# A minibinder for a cysteine-rich CPCC domain

The target, a cysteine-rich CPCC domain-containing protein from Paraglaciecola, posed a problem of mixed chemistry. Its site set nonpolar and aromatic side chains beside acidic residues and histidines, across strands, loops and helices. A binder had to cover the greasy surfaces without stripping water from polar groups and leaving them unpaired.

Target sequence: MSEISGEPATLFACPCCHYRTLTSQGAYEICTVCFWEDDGASEPDDNSSPNHMSVAQGQINFAKFGACDRDMLNHVDPEGKHKYLRASH

Starting binder, 64 residues: MSEEEFLRHVARILASPEMQRLRREARDMPALVVHAGTRIGREMGFSEDFLYSLRKHILKWLSQ

Predicted complex (target, then binder):
């Protein structure tokens, strides 16, 4: 029997919305709160090819209308902000 | 396989009876479904422009 207890899942903050939705970093996982695809871009000036914008632009979009991209707005989890903790940034 | 051929194959699979039965549950998890689909395309070496289009195709299917 393994002596290592199960670790609680560590959720990483989405670089766009800062909600802790990601099970890994840089693995192209899509955040359910803002629909950002995490390609490893993390600094505001970083361009993110799969999202077709900089991290800063995604952050502005999320603050403005609730998703990283207006085209993804209908696909975000409407209860996502209640399910996940938001990291300070 | 070309990106166009891949997209036609994806459309054919998504129209199958099995995938049509699963669509209701899949629409509750759009981020997961998109991630799974675009990961396959990325592993095949397709462009990010194509993968963005593929994402939209999958989301359209989920919303039917």
């Amino acid at each position: 029997m393994s002596e290592i207890s199960g670790e609680p899942a560590t959720l990483f903050a989405c670089p766009c919305c800062h909600y802790r939705t990601l099970t890994s970093q840089g693995a192209y996982e899509i955040c359910t709160v803002c629909f950002w695809e995490d390609d490893g871009a993390s600094e505001p000036d970083d361009n993110s090819s799969p999202n077709h914008m900089s991290v800063a632009q995604g952050q502005i979009n999320f603050a403005k209308f609730g998703a990283c991209d207006r085209d993804m707005l209908n696909h975000v989890d409407p209860e996502g902000k209640h399910k996940y903790l938001r990291a300070s940034h | 396989m070309s990106e166009e051929e891949f997209l036609r194959h994806v459309a054919r699979i998504l129209a199958s009876p099995e995938m049509q039965r699963l669509r209701r549950e899949a629409r509750d998890m759009p981020a997961l479904v998109v991630h799974a689909g675009t990961r396959i395309g990325r592993e095949m070496g397709f462009s990010e422009d194509f993968l963005y289009s593929l994402r939209k195709h999958i989301l359209k299917w989920l919303s039917q």

Every binding verdict came from a predicted interface, and the structures too were computed rather than measured.

The binder's third helix lay against the target's Tyr28, Glu29, Ile30 and Phe35, while its fourth met Ser49, His52, Asp69, Asp71 and Met72. Both reached target Glu37 and His75. Each round began from, and was compared with, the best sequence so far, called the working design.

## Round 1: alanine 31 to glutamate, histidine 35 to glutamine

Changing alanine 31 to glutamate and histidine 35 to glutamine was predicted to be severely damaging. In the third helix, Ala31 had rested against target Ile30 and Phe35, while His35 had touched target Glu29 and hydrogen-bonded to the Tyr28 backbone. The variant could not be placed reliably. Burying a charge against nonpolar residues was a plausible cause, though the substitutions were not separated.

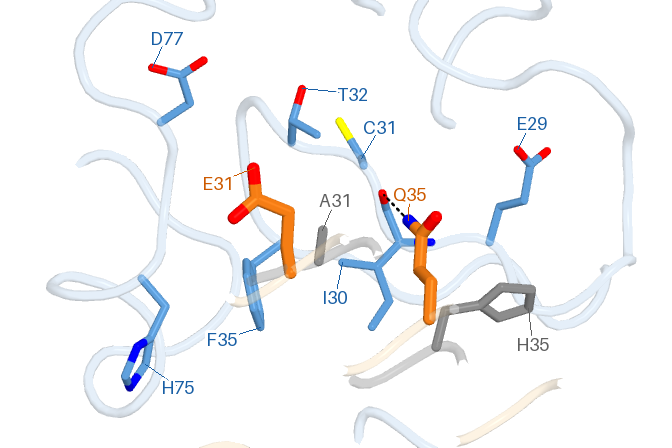
Alanine 31 to glutamate and histidine 35 to glutamine near target Glu29, Ile30 and Phe35, with old side chains gray, new ones orange and target residues blue. Dashes in these pictures mark polar contacts in a single prediction; the text follows the consensus of the predictions, so the two can differ.

## Round 2: arginine 42 to tryptophan

Arginine 42 to tryptophan was predicted to be highly damaging. This third-helix arginine had lain against target Tyr28 and formed a salt bridge with Glu37. No dependable binding arrangement emerged, perhaps because a bulky, neutral ring could not replace that charge pairing.

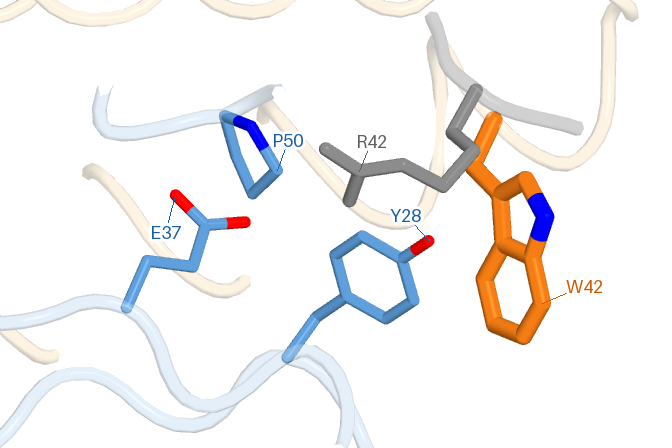
Arginine 42 to tryptophan beside target Tyr28, Glu37 and Pro50.

## Round 3: proline 30 to aspartate

The prediction for proline 30 to aspartate was severely damaging. Pro30, in the third helix, had fitted against target Phe35 and His75, whereas the variant's placement was uncertain. A carboxylate, which is costly to remove from water, probably suited those rings less than proline's nonpolar surface.

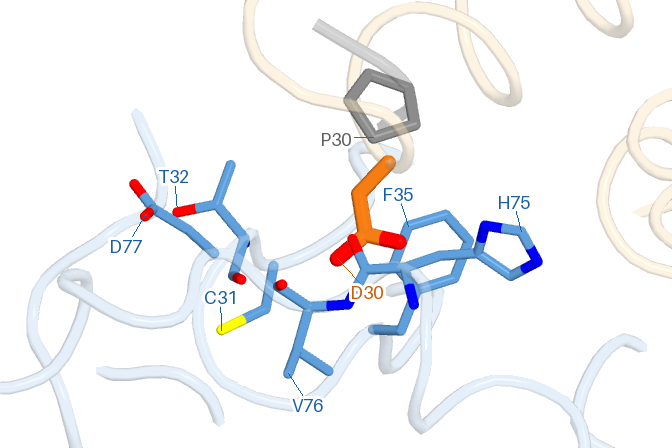
Proline 30 to aspartate, overlaid on the earlier pose, near target Phe35 and His75.

## Round 4: histidine 35 to glutamate, tyrosine 52 to phenylalanine

Together, histidine 35 to glutamate and tyrosine 52 to phenylalanine were predicted to be very damaging. Binder His35 had bonded to the target's Tyr28 backbone, and Tyr52, in the fourth helix, had touched target His52 and hydrogen-bonded to Asp69. No trustworthy complex resulted. Either change could have mattered: phenylalanine lacked the bonding hydroxyl, and glutamate brought negative charge near target Glu29.

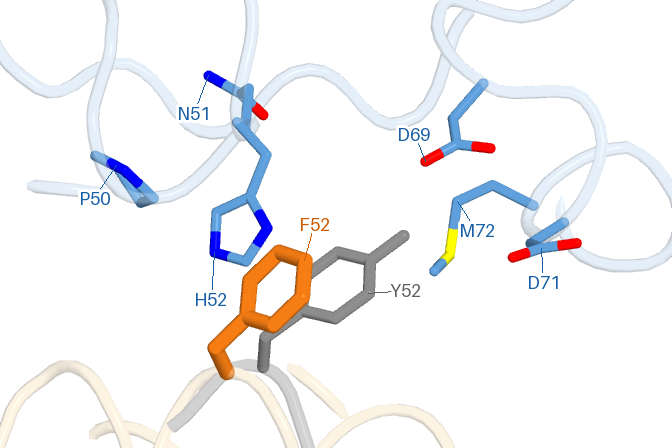
Tyrosine 52 to phenylalanine, overlaid on the earlier pose, near target His52 and Asp69.

## Round 5: glutamate 48 to proline

Glutamate 48 to proline was predicted to be severely damaging. Glu48, in the fourth helix, had leaned on target Ser49, and the variant found no convincing position. Proline, having no backbone amide hydrogen and little rotational freedom, may have disturbed the local geometry, or glutamate itself may have been needed.

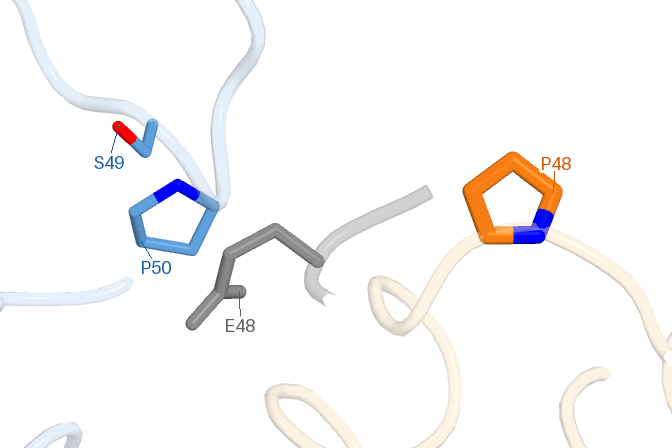
Glutamate 48 to proline, overlaid on the earlier pose, beside target Ser49 and Pro50.

## Round 6: valine 34 to alanine

Changing valine 34 to alanine was predicted to be highly damaging. Val34 had nestled against target Ile30 and Phe35 from the third helix, but alanine scarcely reached them. New contacts elsewhere, including a hydrogen bond from binder Asp49 to target His52, did not compensate. The loss of two methyl groups probably left this nonpolar patch underfilled.

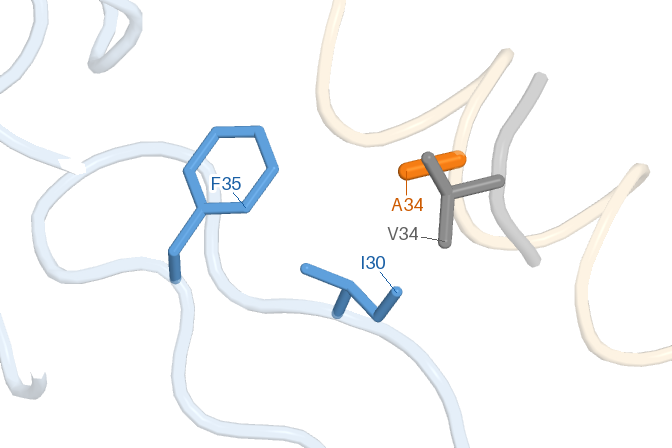
Valine 34 to alanine facing target Ile30 and Phe35.

## Round 7: glutamate 48 to histidine

For glutamate 48 to histidine, the predicted effect was severely damaging. As with proline, the complex could not be modelled with confidence, so proline's unusual backbone was unlikely to be the whole explanation. The original contact with target Ser49 did not account for such sensitivity.

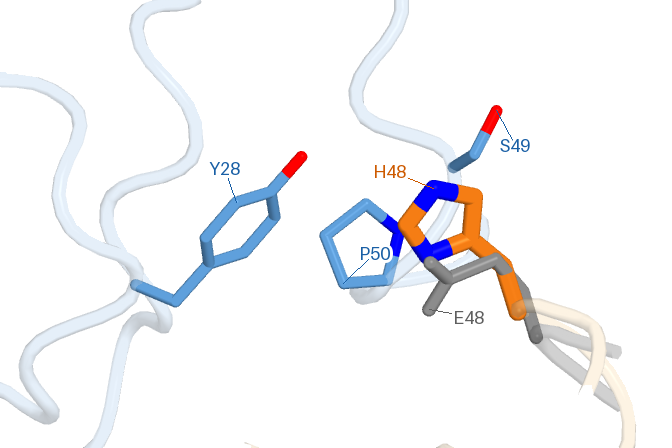
Glutamate 48 to histidine near target Tyr28, Ser49 and Pro50.

## Round 8: arginine 55 to lysine

Arginine 55 to lysine was predicted to be advantageous and entered the working design. From the fourth helix, lysine kept arginine's salt bridge to target Glu37 and its contact with Met72, and added a hydrogen bond to the target's Pro50 backbone. Its compact charged tip may have fitted better between the acid and the backbone carbonyl.

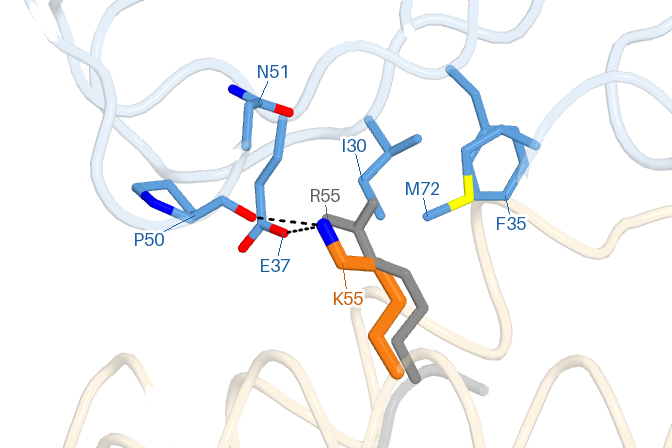
Arginine 55 to lysine among target Glu37, Pro50 and Met72.

## Round 9: histidine 35 to arginine, lysine 56 to arginine

Pairing histidine 35 to arginine with lysine 56 to arginine was predicted to be advantageous, and both were carried forward. Arg35 still lay along target Tyr28 and Glu29, but bonded to the backbone of Ala27 instead of Tyr28. In the fourth helix, Arg56 preserved the salt bridge to target Asp71 and rested on that residue rather than Met72. Long, positive side chains plausibly suited these acidic surroundings, but neither could be credited alone.

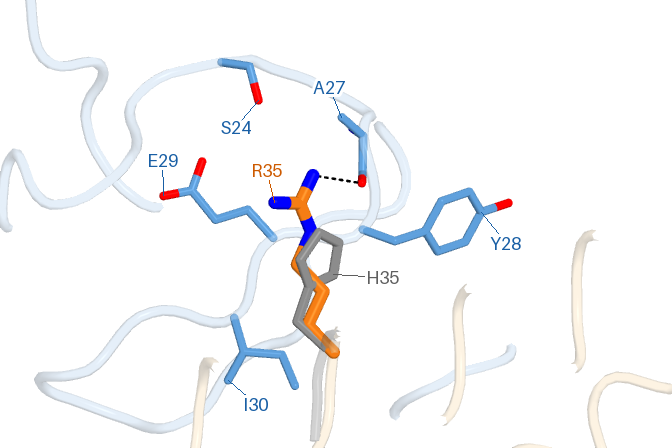
Histidine 35 to arginine beside target Ala27, Tyr28 and Glu29.

## Round 10: alanine 31 to leucine, arginine 35 to tryptophan

Alanine 31 to leucine with arginine 35 to tryptophan was predicted to be very damaging. Leu31 reached target Thr32 as well as Ile30 and Phe35, and Trp35 bonded to the target backbone at Tyr28 instead of Ala27. However, binder Pro30 came away from target Phe35 and His75, Val34 shifted from target Ile30 to Phe35, and Glu48 approached the like-charged target Glu37. The added bulk seemed to have displaced its neighbours.

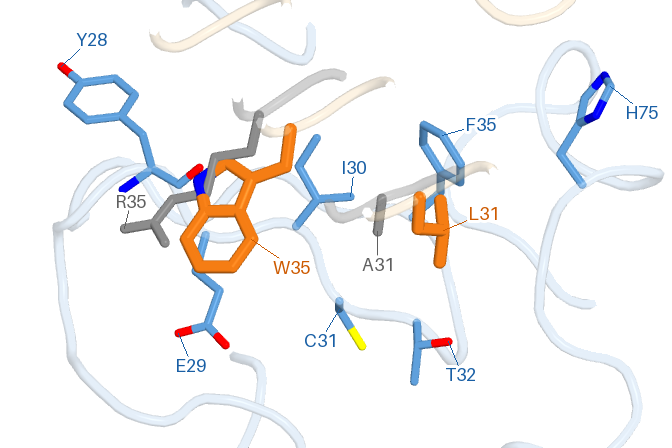
Alanine 31 to leucine and arginine 35 to tryptophan near target Tyr28, Ile30, Thr32 and Phe35.

## Round 11: arginine 35 to glutamine

Arginine 35 to glutamine was predicted to be tolerated, with no clear gain, so arginine stayed. Glutamine kept the contact with target Glu29 and bonded to the backbone of Ile30 instead of Ala27, apparently a fair exchange. This cast suspicion on binder Glu31 in round 1, although the surrounding sequence had since changed.

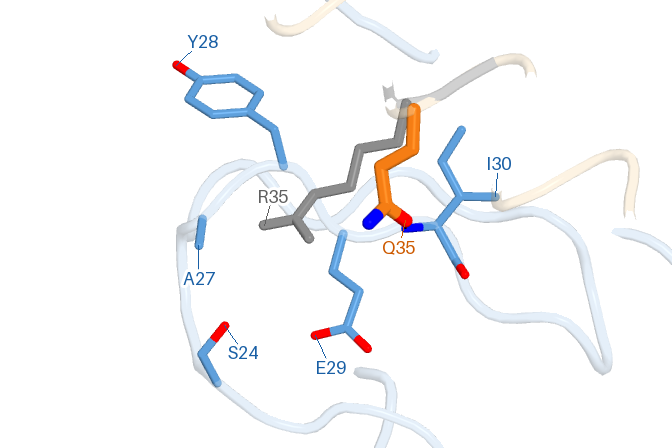
Arginine 35 to glutamine beside target Ala27, Glu29 and Ile30.

## Round 12: arginine 35 to isoleucine, glutamate 48 to leucine

The combination of arginine 35 to isoleucine and glutamate 48 to leucine was predicted to be severely damaging. Arg35 had bonded to the target's Ala27 backbone and Glu48 had touched target Ser49, but the variant had no reliable placement. Isoleucine's side chain could not hydrogen-bond, and position 48 had already appeared sensitive, so either could have been responsible.

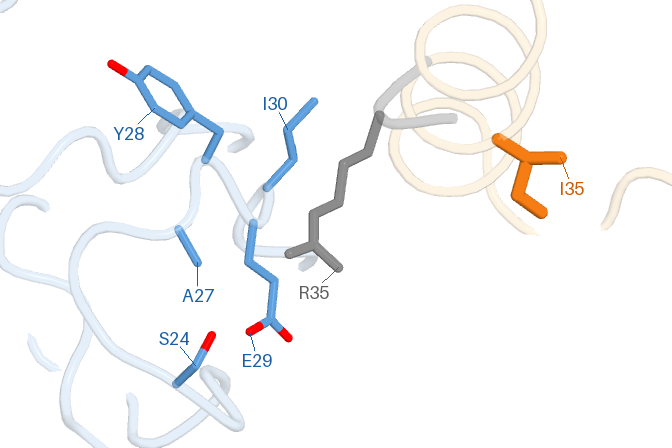
Arginine 35 to isoleucine, overlaid on the earlier pose, near target Ala27, Tyr28 and Glu29.

## Round 13: serine 63 to glutamate

Serine 63 to glutamate, predicted to be advantageous, joined the working design. Near the end of the fourth helix, serine had only grazed target His75, whereas glutamate lay against it and formed a hydrogen bond. The longer side chain probably supplied the missing reach. Binder Ala31, Val34 and Arg35 also gained contacts with target Thr32, Phe35 and Ile30, respectively.

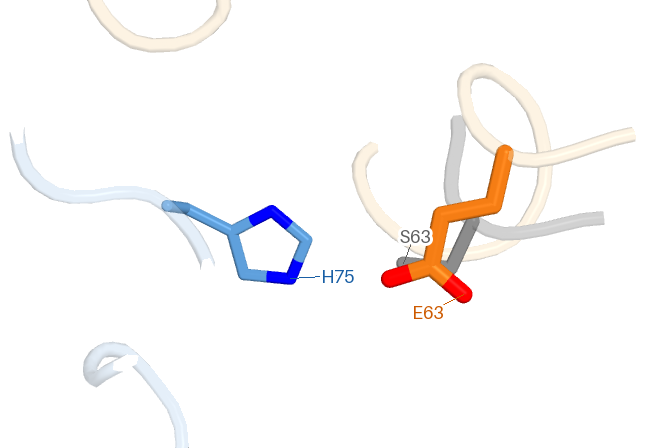
Serine 63 to glutamate beside target His75.

## Round 14: tyrosine 52 to asparagine

Changing tyrosine 52 to asparagine was predicted to be damaging. Asparagine still touched target His52 but lost the contact with Asn51 and the hydrogen bond to Asp69. Binder Asp49 also lost its bond to target His52. Polarity alone seemed insufficient without a ring to cover the surface and carry the donor toward the acid.

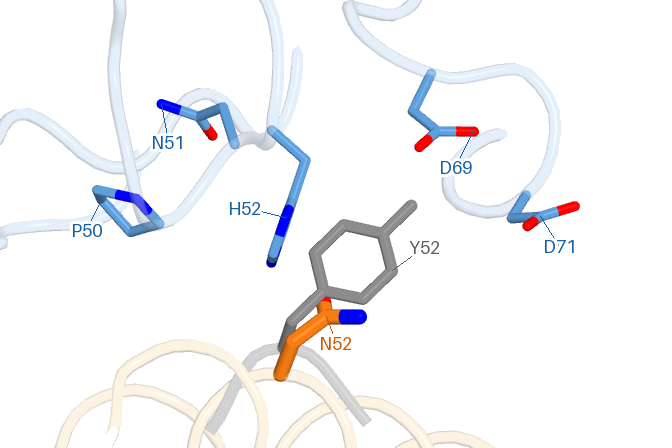
Tyrosine 52 to asparagine near target Asn51, His52 and Asp69.

## Round 15: arginine 56 to lysine, lysine 60 to arginine

Arginine 56 to lysine and lysine 60 to arginine were jointly predicted to be tolerated, and neither was retained. Lys56 maintained the salt bridges to target Asp69 and Asp71 and also touched Met72, suggesting that either positive side chain could serve. Position 60, further along the fourth helix, made no persistent target contact in either form.

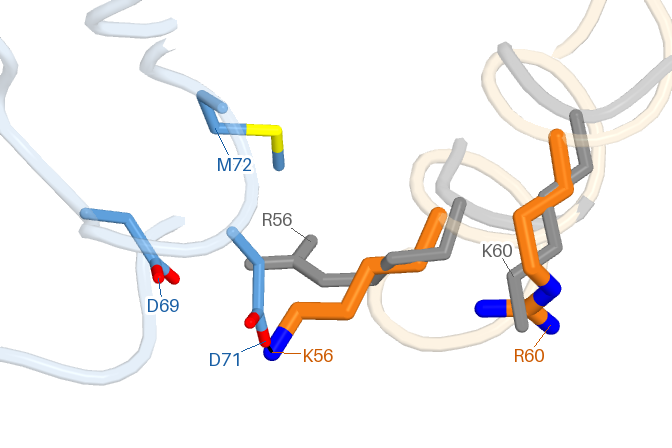
Arginine 56 to lysine and lysine 60 to arginine, with target Asp69, Asp71 and Met72.

## Round 16: arginine 35 to glutamate, aspartate 49 to glutamate

With arginine 35 to glutamate and aspartate 49 to glutamate, the predicted effect was damaging. Binder Glu35 traded the backbone bond at target Ala27 for one at Ile30 and remained against Glu29. In the fourth helix, Glu49 lost aspartate's hydrogen bond to target His52. Repulsion from target Glu29, the missing bond, or both may have contributed.

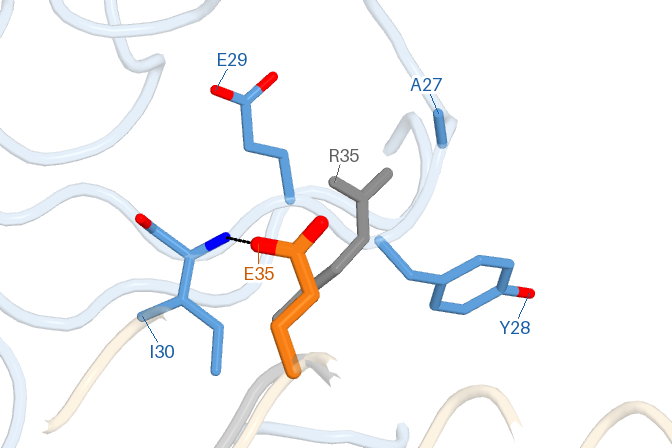
Arginine 35 to glutamate beside target Ala27, Glu29 and Ile30.

## Round 17: arginine 42 to phenylalanine, lysine 55 to tryptophan

Arginine 42 to phenylalanine plus lysine 55 to tryptophan was predicted to be highly damaging. Both original residues had formed salt bridges with target Glu37, and no credible complex emerged without them. As in round 2, lost positive charge or added aromatic bulk offered a likely explanation.

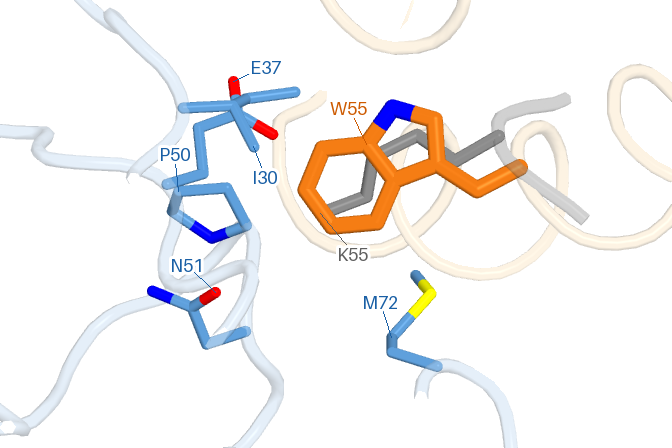
Lysine 55 to tryptophan, overlaid on the earlier pose, near target Glu37, Pro50 and Met72.

## Round 18: leucine 59 to valine

Leucine 59 to valine was predicted to be tolerated, leaving the working design unchanged. The shorter fourth-helix side chain kept its contacts with target Met72 and His75 but no longer reached Phe35. Binder Arg56 newly touched target Met72, perhaps offsetting the loss.

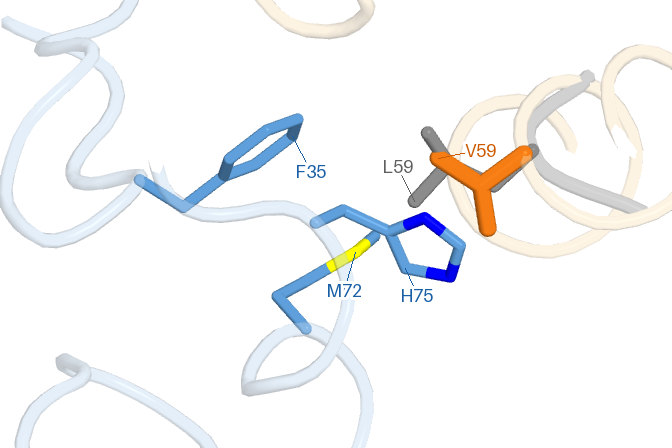
Leucine 59 to valine among target Phe35, Met72 and His75.

## What the target asked of a binder

The best design was the one reached in round 13, and its predicted binding was far better than the starting binder's, with a confidently modelled interface. It carried histidine 35 to arginine, arginine 55 to lysine, lysine 56 to arginine and serine 63 to glutamate.

Final sequence: MSEEEFLRHVARILASPEMQRLRREARDMPALVVRAGTRIGREMGFSEDFLYSLKRHILKWLEQ

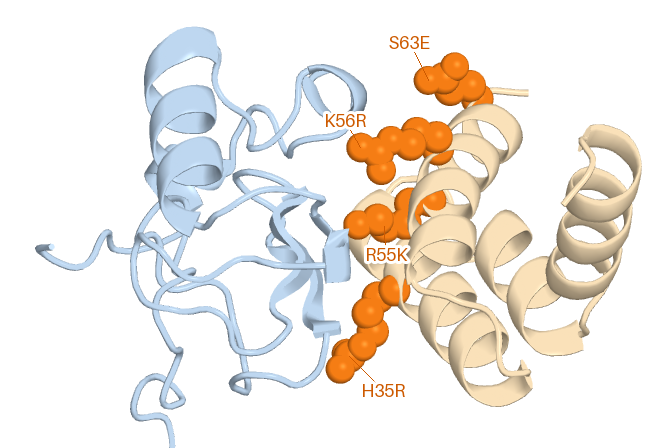
The whole final complex, with the target pale blue, the binder pale orange and side chains that differ from the start as orange spheres.

The predictions favored a closely fitted nonpolar centre, with binder Pro30, Ala31 and Val34 covering the target's Ile30 and Phe35 patch, and either leucine or valine at position 59. Around it, they favored positive side chains facing acids: binder Arg42 and Lys55 at target Glu37, and arginine or lysine at position 56 for target Asp69 and Asp71.

Hydrogen bonds completed the preferred interface. Arginine or glutamine at binder position 35 engaged the target backbone, while Tyr52 reached target Asp69 and Glu63 reached target His75. Binder Asp49 bonded to target His52, though it was never changed alone.

The predictions argued against an acid at binder position 30, smaller side chains at 34 or 52, aromatic rings in place of Arg42, and replacing Glu48, whose importance remained unexplained. Less certainly, because the evidence came from paired substitutions, they also disfavored charge or bulk at binder position 31, acidic or hydrophobic residues at 35, and tryptophan at 55.